Side-chain variants of a minibinder against an LpdD-like chaperone-like protein

The target was a bacterial LpdD-like chaperone-like domain-containing protein.

Target sequence: MTDYHYEKQVLGHRIAVNLHQIGEDWLAEISGGCRPHIGSVSVGTFVNGQVSLKKILLPEHRDDVIGDLFAAELSKSLQTTVTVVCGIHYELPGPEGIQQIIVCAKSLLQEISSEFSK

Starting minibinder sequence: NKFEEFERKYGHSFGGFARDMLKEALEIGDKKTIKYALATVKFLYPYYSEKEKEQIKDLIKEAEEILKQ

This is the structural model for those sequences.
């Protein structure tokens, strides 16, 4: 099993991504903020050159934007099934804070995608 | 106050409930709450599904009209 770790600071806390290879498939853990948890599970599958996405959104937790983004893009980049569990919690970041969190997550995704590109 | 309650309910979550957030902001009716909800939804709009975009486009227009007044 091969493990990779990426992280980036935003709003005084880090967002971290751990990638674990399981055979040909991947499990990604995304956590961040002041009280990490699991808010969503997103599954990207790659069949016939296309990504298909399914998700589970847990009650009272709405982290699916970031989870879905990673599952779709990594499934495309790695051309296989990628399961993403995502839990990012920041206390009252406001609209501008949410923007910074999303930009940070996209930067991590770009870094990961470029390392696994080809 | 109503904005503070709204902020506690919606302010640390993103994605998944844009329609509920906009509807509640419009029901509350004050411009501060509507501005907050609209700013969040507009930034996240590219990341919403097509179904969610369809559900909220009229709510966005309604919010924008109130803010013009």
């Amino acid at each position: 099993m091969t493990d990779y770790h990426y992280e980036k600071q935003v709003l005084g806390h880090r967002i971290a991504v751990n990638l674990h290879q399981i055979g040909e498939d991947w499990l990604a853990e995304i956590s961040g903020g002041c009280r990490p948890h699991i808010g969503s599970v997103s599954v990207g599958t790659f069949v016939n050159g296309q990504v298909s996405l399914k998700k589970i959104l847990l009650p009272e937790h709405r982290d699916d934007v970031i989870g879905d983004l990673f599952a779709a893009e990594l499934s495309k980049s790695l051309q296989t099934t990628v399961t993403v569990v995502c839990g990012i919690h920041y206390e009252l970041p406001g609209p501008e804070g949410i923007q910074q969190i999303i930009v940070c997550a996209k930067s991590l995704l770009q870094e990961i995608s470029s390392e696994f590109s080809k | 106050n109503k904005f503070e309650e709204f902020e506690r309910k919606y302010g640390h979550s993103f994605g998944g409930f844009a329609r509920d957030m906009l509807k509640e902001a419009l029901e509350i009716g004050d411009k501060k709450t509507i501005k907050y909800a609209l700013a969040t939804v507009k930034f996240l709009y590219p990341y919403y599904s097509e179904k969610e975009k369809e559900q909220i486009k009229d709510l966005i227009k309604e919010a924008e009209e109130i803010l013009k007044q």

All structures and binding effects described here were predicted by computation, and none was measured.

Step 1. After the binder swaps p.Phe14Leu and p.Gly16Asp, predicted affinity fell relative to the starting design, which remained the incumbent. In the binder's loop, Phe14 had rested against target Ile98, Ile101 and Ile102, and the Gly16 backbone had hydrogen-bonded to target Asp64. The variant could not be placed reliably, so its contacts offered no explanation.

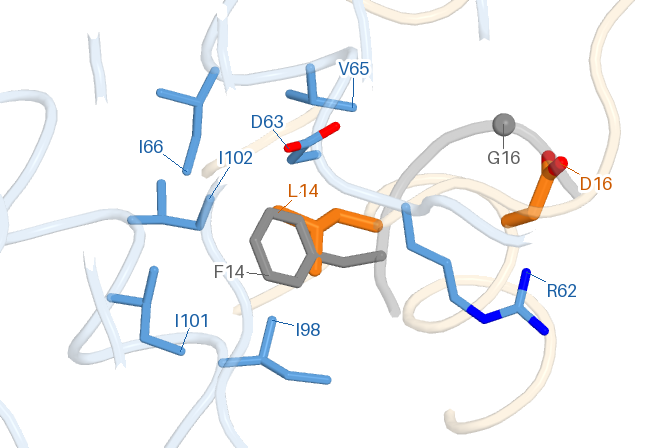
The p.Phe14Leu and p.Gly16Asp swaps, with old side chains in gray, new ones in orange and target residues, including Arg62, Ile98 and Ile102, in blue. These views use one predicted model apiece and draw its polar contacts as dashes; only those that persist from model to model count as bonds in the text.

Step 2. The model estimated that p.Gly15Glu with p.Phe17Asp boosted binding, and both loop swaps were carried forward. Binder Gly15 had only grazed the target, whereas Glu15 hydrogen-bonded to target His89; Asp17 gave up the old ring's contact with target Arg62. Nearby, binder His12 gained a hydrogen bond to target Glu91, and binder Ser13 bonded to the target backbone at Ile88 and Tyr90. This polar network may have outweighed some lost packing against target Ile98 and Ile102, though neither swap could be credited alone.

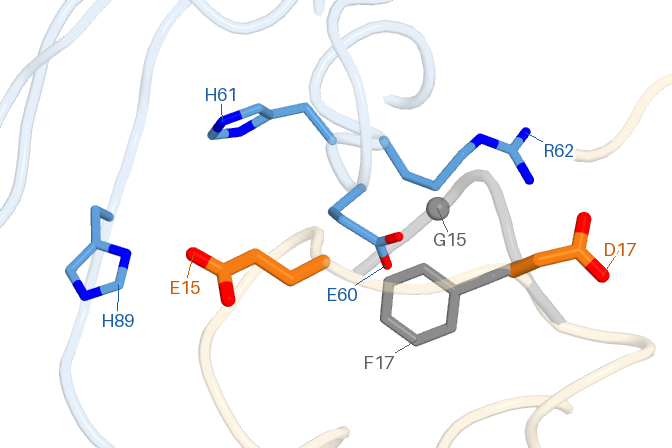
The p.Gly15Glu and p.Phe17Asp swaps near target Glu60, His61, Arg62 and His89, with the old binder superimposed on the new pose.

Step 3. The variant with p.Phe14Met and p.Thr40Tyr was assessed, and the computed verdict was detrimental. Binder Met14 kept the backbone hydrogen bond to target Arg62 but lost the ring's contacts with target Val65, Ile88, Ile101 and Ile102. On binder helix 3, Tyr40 leaned on target Ile98, which threonine had scarcely reached, but this apparently did not compensate.

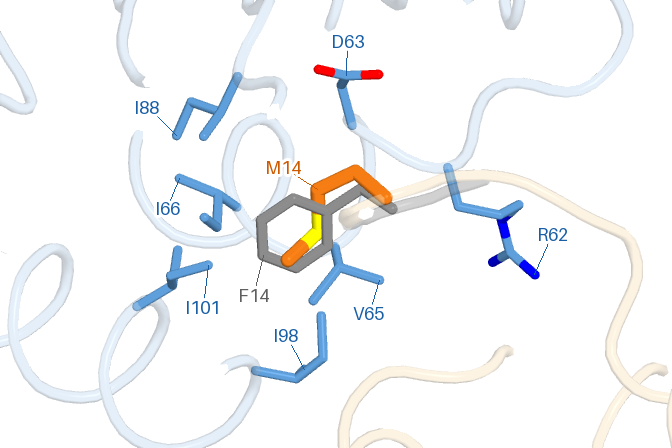
The p.Phe14Met swap among target Arg62, Val65, Ile66, Ile88 and Ile101.

Step 4. For the variant with p.Ala18Pro and p.Arg19Glu, binding was predicted to improve, and it became the incumbent. On binder helix 2, Pro18 merely brushed target Arg62, and position 19 had no lasting contact before or after. The contacts did not explain the gain.

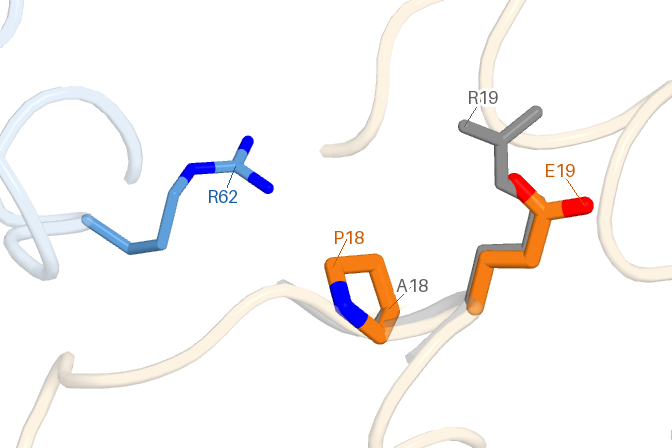
The p.Ala18Pro and p.Arg19Glu swaps, drawn with target Arg62.

Step 5. The binder bearing p.Phe14Trp was expected to hold the target less well than the incumbent. Trp14 still reached the same target isoleucines, but lost contact with target Val65 and the backbone bond to target Arg62. Binder Gly16 also lost its backbone bond to target Glu60, suggesting that the larger ring displaced the loop.

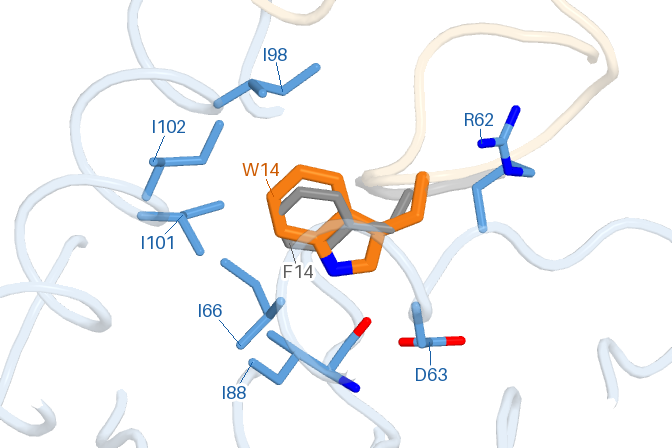
The p.Phe14Trp swap among target Arg62, Ile66, Ile88, Ile98 and Ile102.

Step 6. The modelled outcome of p.Phe14Gln with p.Tyr36Lys was a greatly destabilized complex. No dependable placement emerged for the variant. Polar side chains had replaced both the loop ring that lay among the target's aliphatic residues and the helix 3 ring that covered target Gly94 and Pro95. Lost hydrophobic packing was a plausible cause, with each swap's share unknown.

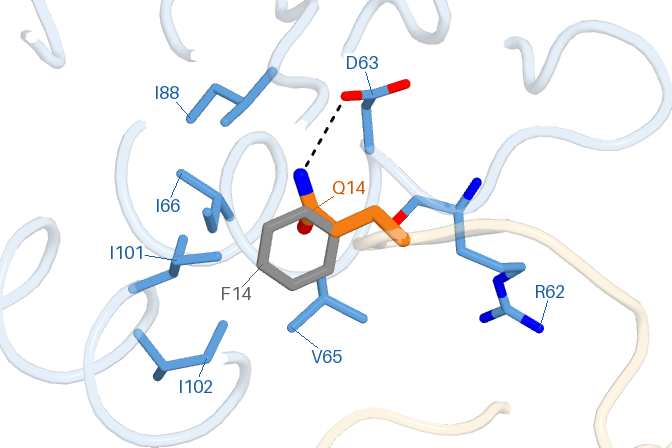
The p.Phe14Gln swap, drawn with target Val65, Ile66, Ile88, Ile101 and Ile102.

Step 7. After p.Phe43Ile, the binder showed a predicted gain in affinity over the incumbent, and the swap was kept. Ile43, on binder helix 3, met target Pro95 and Gln99 just as phenylalanine had, while binder Tyr47 gained packing against target Lys106. The smaller, β-branched side chain may have let the helix settle more favorably.

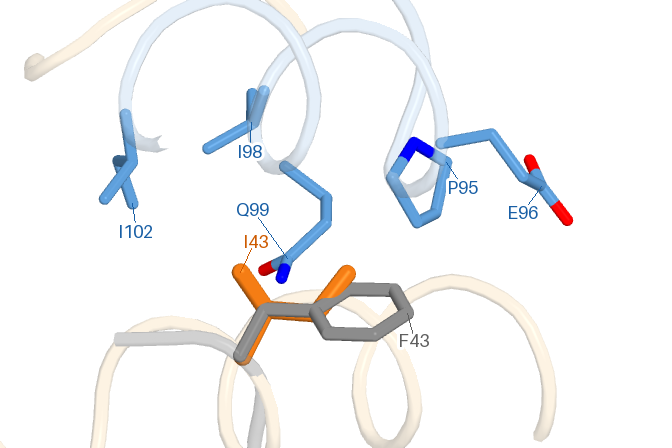
The p.Phe43Ile swap beside target Pro95, Ile98 and Gln99.

Step 8. The model estimated that p.Phe14Arg with p.Tyr47Asn sharply diminished binding. Binder Arg14 left the hydrophobic pocket for target His37, His61 and His89, as might be expected of a charge that is costly to bury, and binder Glu15 and Gly16 lost their hydrogen bonds. On helix 3, the shorter Asn47 retained target Val65 but no longer reached target Ile102 or Lys106. Either swap could have contributed.

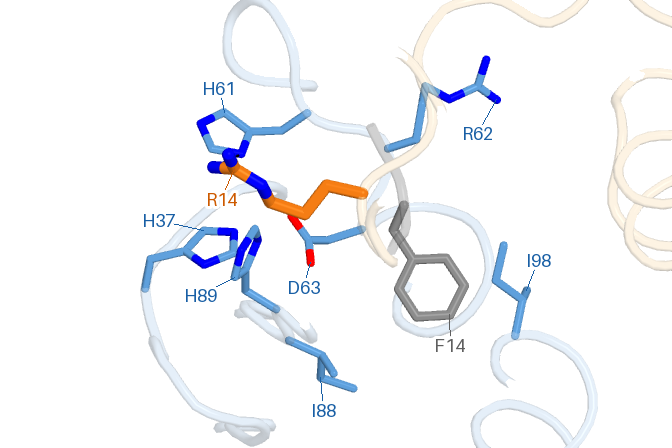
The p.Phe14Arg swap with target His37, His61, Ile88 and His89.

Step 9. When p.Ser13Asn and p.Phe14Leu were assessed together, the computed verdict was strongly detrimental. Binder Asn13 still hydrogen-bonded to the target backbone at Ile88 and Tyr90, but its own main chain no longer paired with Tyr90. Binder Leu14 fell short of target Ile88, Ile101 and Ile102, and binder His12 lost its bond to target Leu92. The loop appeared to have loosened along this stretch.

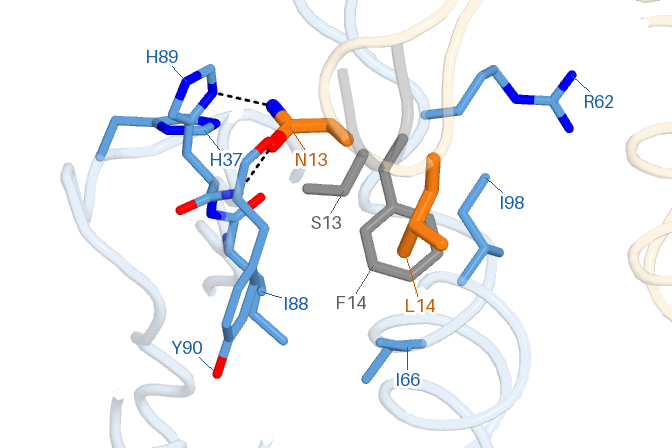
The p.Ser13Asn and p.Phe14Leu swaps near target Arg62, Ile88, His89 and Tyr90.

Step 10. For p.Ser13Asn alone, binding was predicted to deteriorate. Binder Asn13 added packing against target His89 and Ile101, yet again lost the main-chain pairing with target Tyr90, while binder Phe14 shifted away from target Asp63 and Ile88. Serine's small size probably suited the close approach of the two backbones. The larger loss in step 9 implied that Leu14 had added to the cost there.

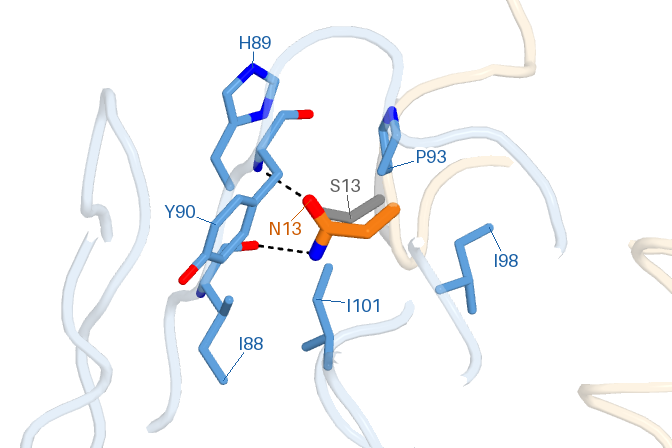
The p.Ser13Asn swap beside target Ile88, His89, Tyr90 and Ile101.

Step 11. The binder bearing p.His12Ser and p.Phe14Leu was expected to adhere less well than the incumbent. Binder His12 had lain against target His89, Glu91 and Leu92, hydrogen-bonding to Glu91 and the Leu92 backbone, whereas the short Ser12 only skimmed that loop. Binder Leu14 again missed target Ile88, Ile101 and Ile102. New contact between binder Tyr48 and target Arg62 seemingly did not offset these losses.

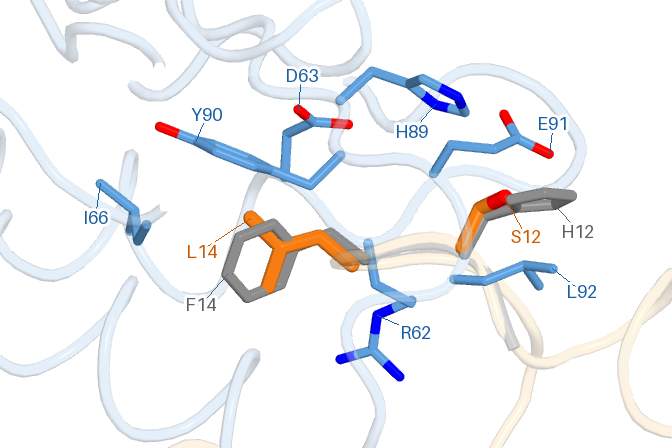
The p.His12Ser and p.Phe14Leu swaps near target Ile66, His89, Glu91 and Leu92.

Step 12. The modelled outcome of p.Phe14Leu with p.Glu15Gly was a complex of about unchanged stability, and the incumbent stayed. Binder Leu14 packed only against target Arg62, Gly15 lost the hydrogen bond to target His89, and Gly16 lost its bond to target Glu60. Binder Ser13 took up a bond to His89, and glycine's flexibility may have helped the loop adjust, but the contacts did not fully explain the parity.

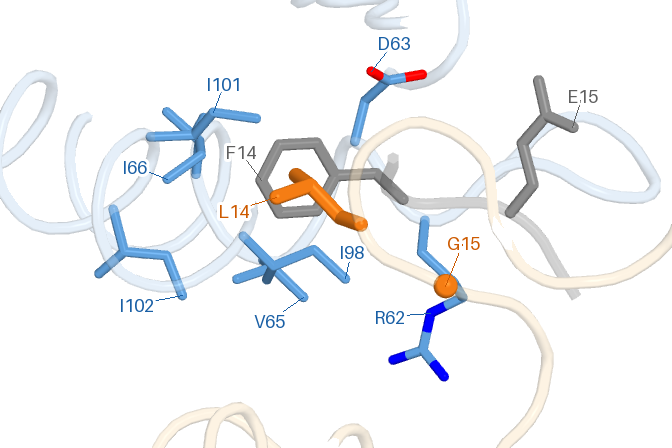
The p.Phe14Leu and p.Glu15Gly swaps with target Arg62, Val65, Ile66 and Ile98.

Step 13. After p.Glu15Lys and p.Ile43Leu, the binder showed a predicted loss in affinity relative to the incumbent. Binder Lys15 reversed the charge and lost the bond to target His89, lying loosely near target Glu60 and His61. Binder Leu43 kept target Pro95 and Gln99 and added Ile98, which binder Leu44 ceased to touch. The missing bond, the repacking or both could have been responsible.

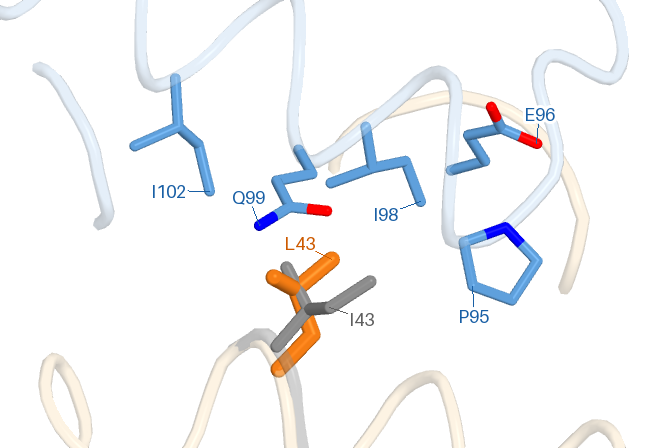
The p.Ile43Leu swap beside target Pro95, Ile98 and Gln99.

Step 14. The model estimated that p.His12Gly with p.Phe14Leu diminished binding. Lacking a side chain, binder Gly12 lost histidine's packing and hydrogen bonds at target Glu91 and Leu92. Binder Leu14 kept its backbone bond to target Arg62 but engaged none of the pocket's isoleucines. As in step 11, binder Tyr48 moved against Arg62, apparently without making up the difference.

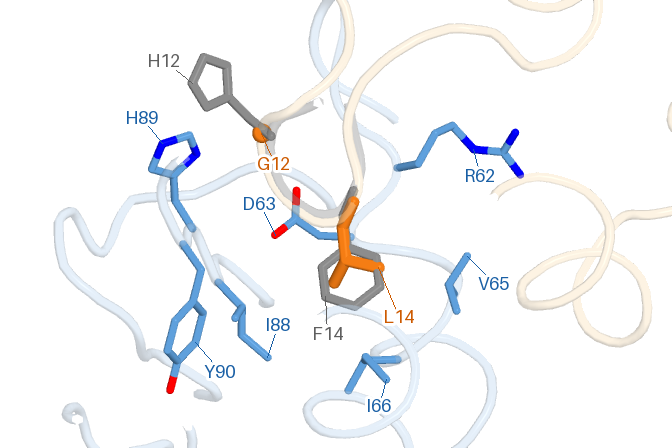
The p.His12Gly and p.Phe14Leu swaps near target Arg62, Val65, His89 and Tyr90.

Step 15. For p.His12Gly combined with p.Glu15Ala, the computed verdict was detrimental. Binder Gly12 and Ala15 made only glancing contacts, forfeiting the hydrogen bonds to target His89, Glu91 and Leu92. Because binder Phe14 kept most of its packing, the result suggested that its polar neighbors mattered too, although their effects were not separated.

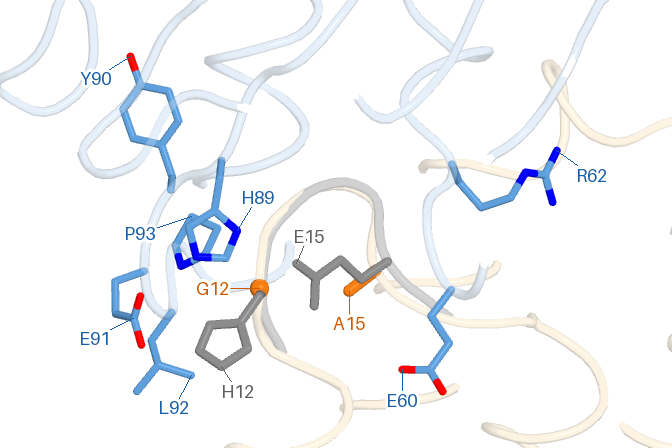
The p.His12Gly and p.Glu15Ala swaps with target Glu60, His89, Glu91 and Leu92.

Step 16. For the variant with p.Phe14Met and p.Leu44Ile, binding was predicted to deteriorate greatly. Binder Met14 again lost target Val65, Ile88, Ile101 and Ile102. On binder helix 3, Leu44 had pressed against target Val65 and Ile98, whereas Ile44 hardly reached the surface. Thinner packing from both loop and helix may have accounted for the size of the loss.

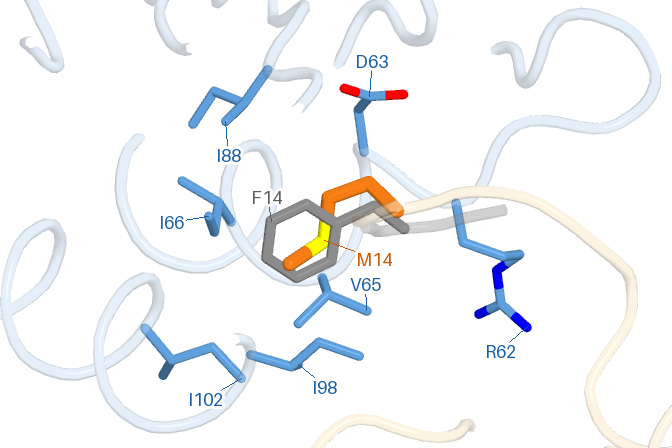
The p.Phe14Met swap among target Arg62, Val65, Ile66, Ile88 and Ile102.

The best design overall was the incumbent from step 7, carrying p.Gly15Glu, p.Phe17Asp, p.Ala18Pro, p.Arg19Glu and p.Phe43Ile. It was predicted to bind far better than the starting design, and its interface was modelled with confidence.

Final sequence: NKFEEFERKYGHSFEGDPEDMLKEALEIGDKKTIKYALATVKILYPYYSEKEKEQIKDLIKEAEEILKQ

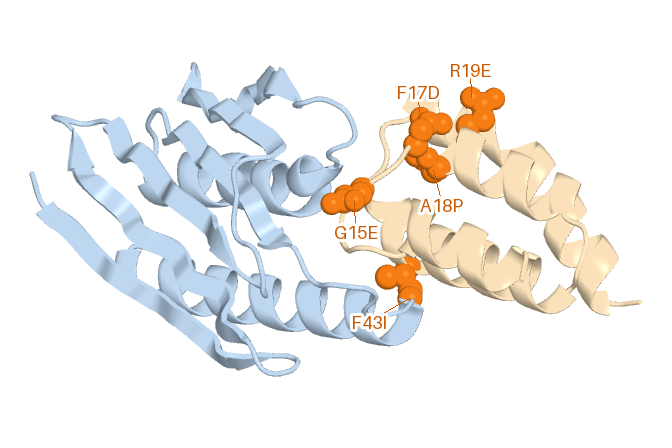
The whole final complex, with the target in pale blue, the binder in pale orange and side chains that differ from the start as orange spheres.

The predictions favored a binder loop that combined a hydrophobic anchor with close hydrogen bonding. Binder Phe14 supplied the anchor, spanning target Val65, Ile66, Ile88, Ile101 and Ile102 while its backbone paired with target Arg62. Around it, the preferred binder residues were a small serine at 13 against the target backbone at Ile88 and Tyr90, histidine at 12 for target Glu91 and Leu92, and glutamate at 15 for target His89. The evidence for His12 and Glu15 came only from paired swaps. Binder Gly16 added a backbone bond to target Glu60.

On binder helix 3, the predictions favored largely hydrophobic cover: Tyr36, Ala39 and Ile43 over target Pro95, Leu44 against target Val65 and Ile98, and Tyr47 reaching target Ile102 and hydrogen-bonding to Lys106. Of these, only the preference for isoleucine over phenylalanine at 43 was isolated. Binder Glu52, on helix 4, formed a salt bridge with target Arg62 but was never varied.

The predictions argued against enlarging binder Ser13 to asparagine or Phe14 to tryptophan. They also disfavored combinations that shortened His12 or Tyr47, put lysine at 15, or placed methionine, glutamine or arginine at 14. Leucine at 14 reached parity only alongside Gly15, and no variant lacking Phe14 was predicted to surpass the incumbent.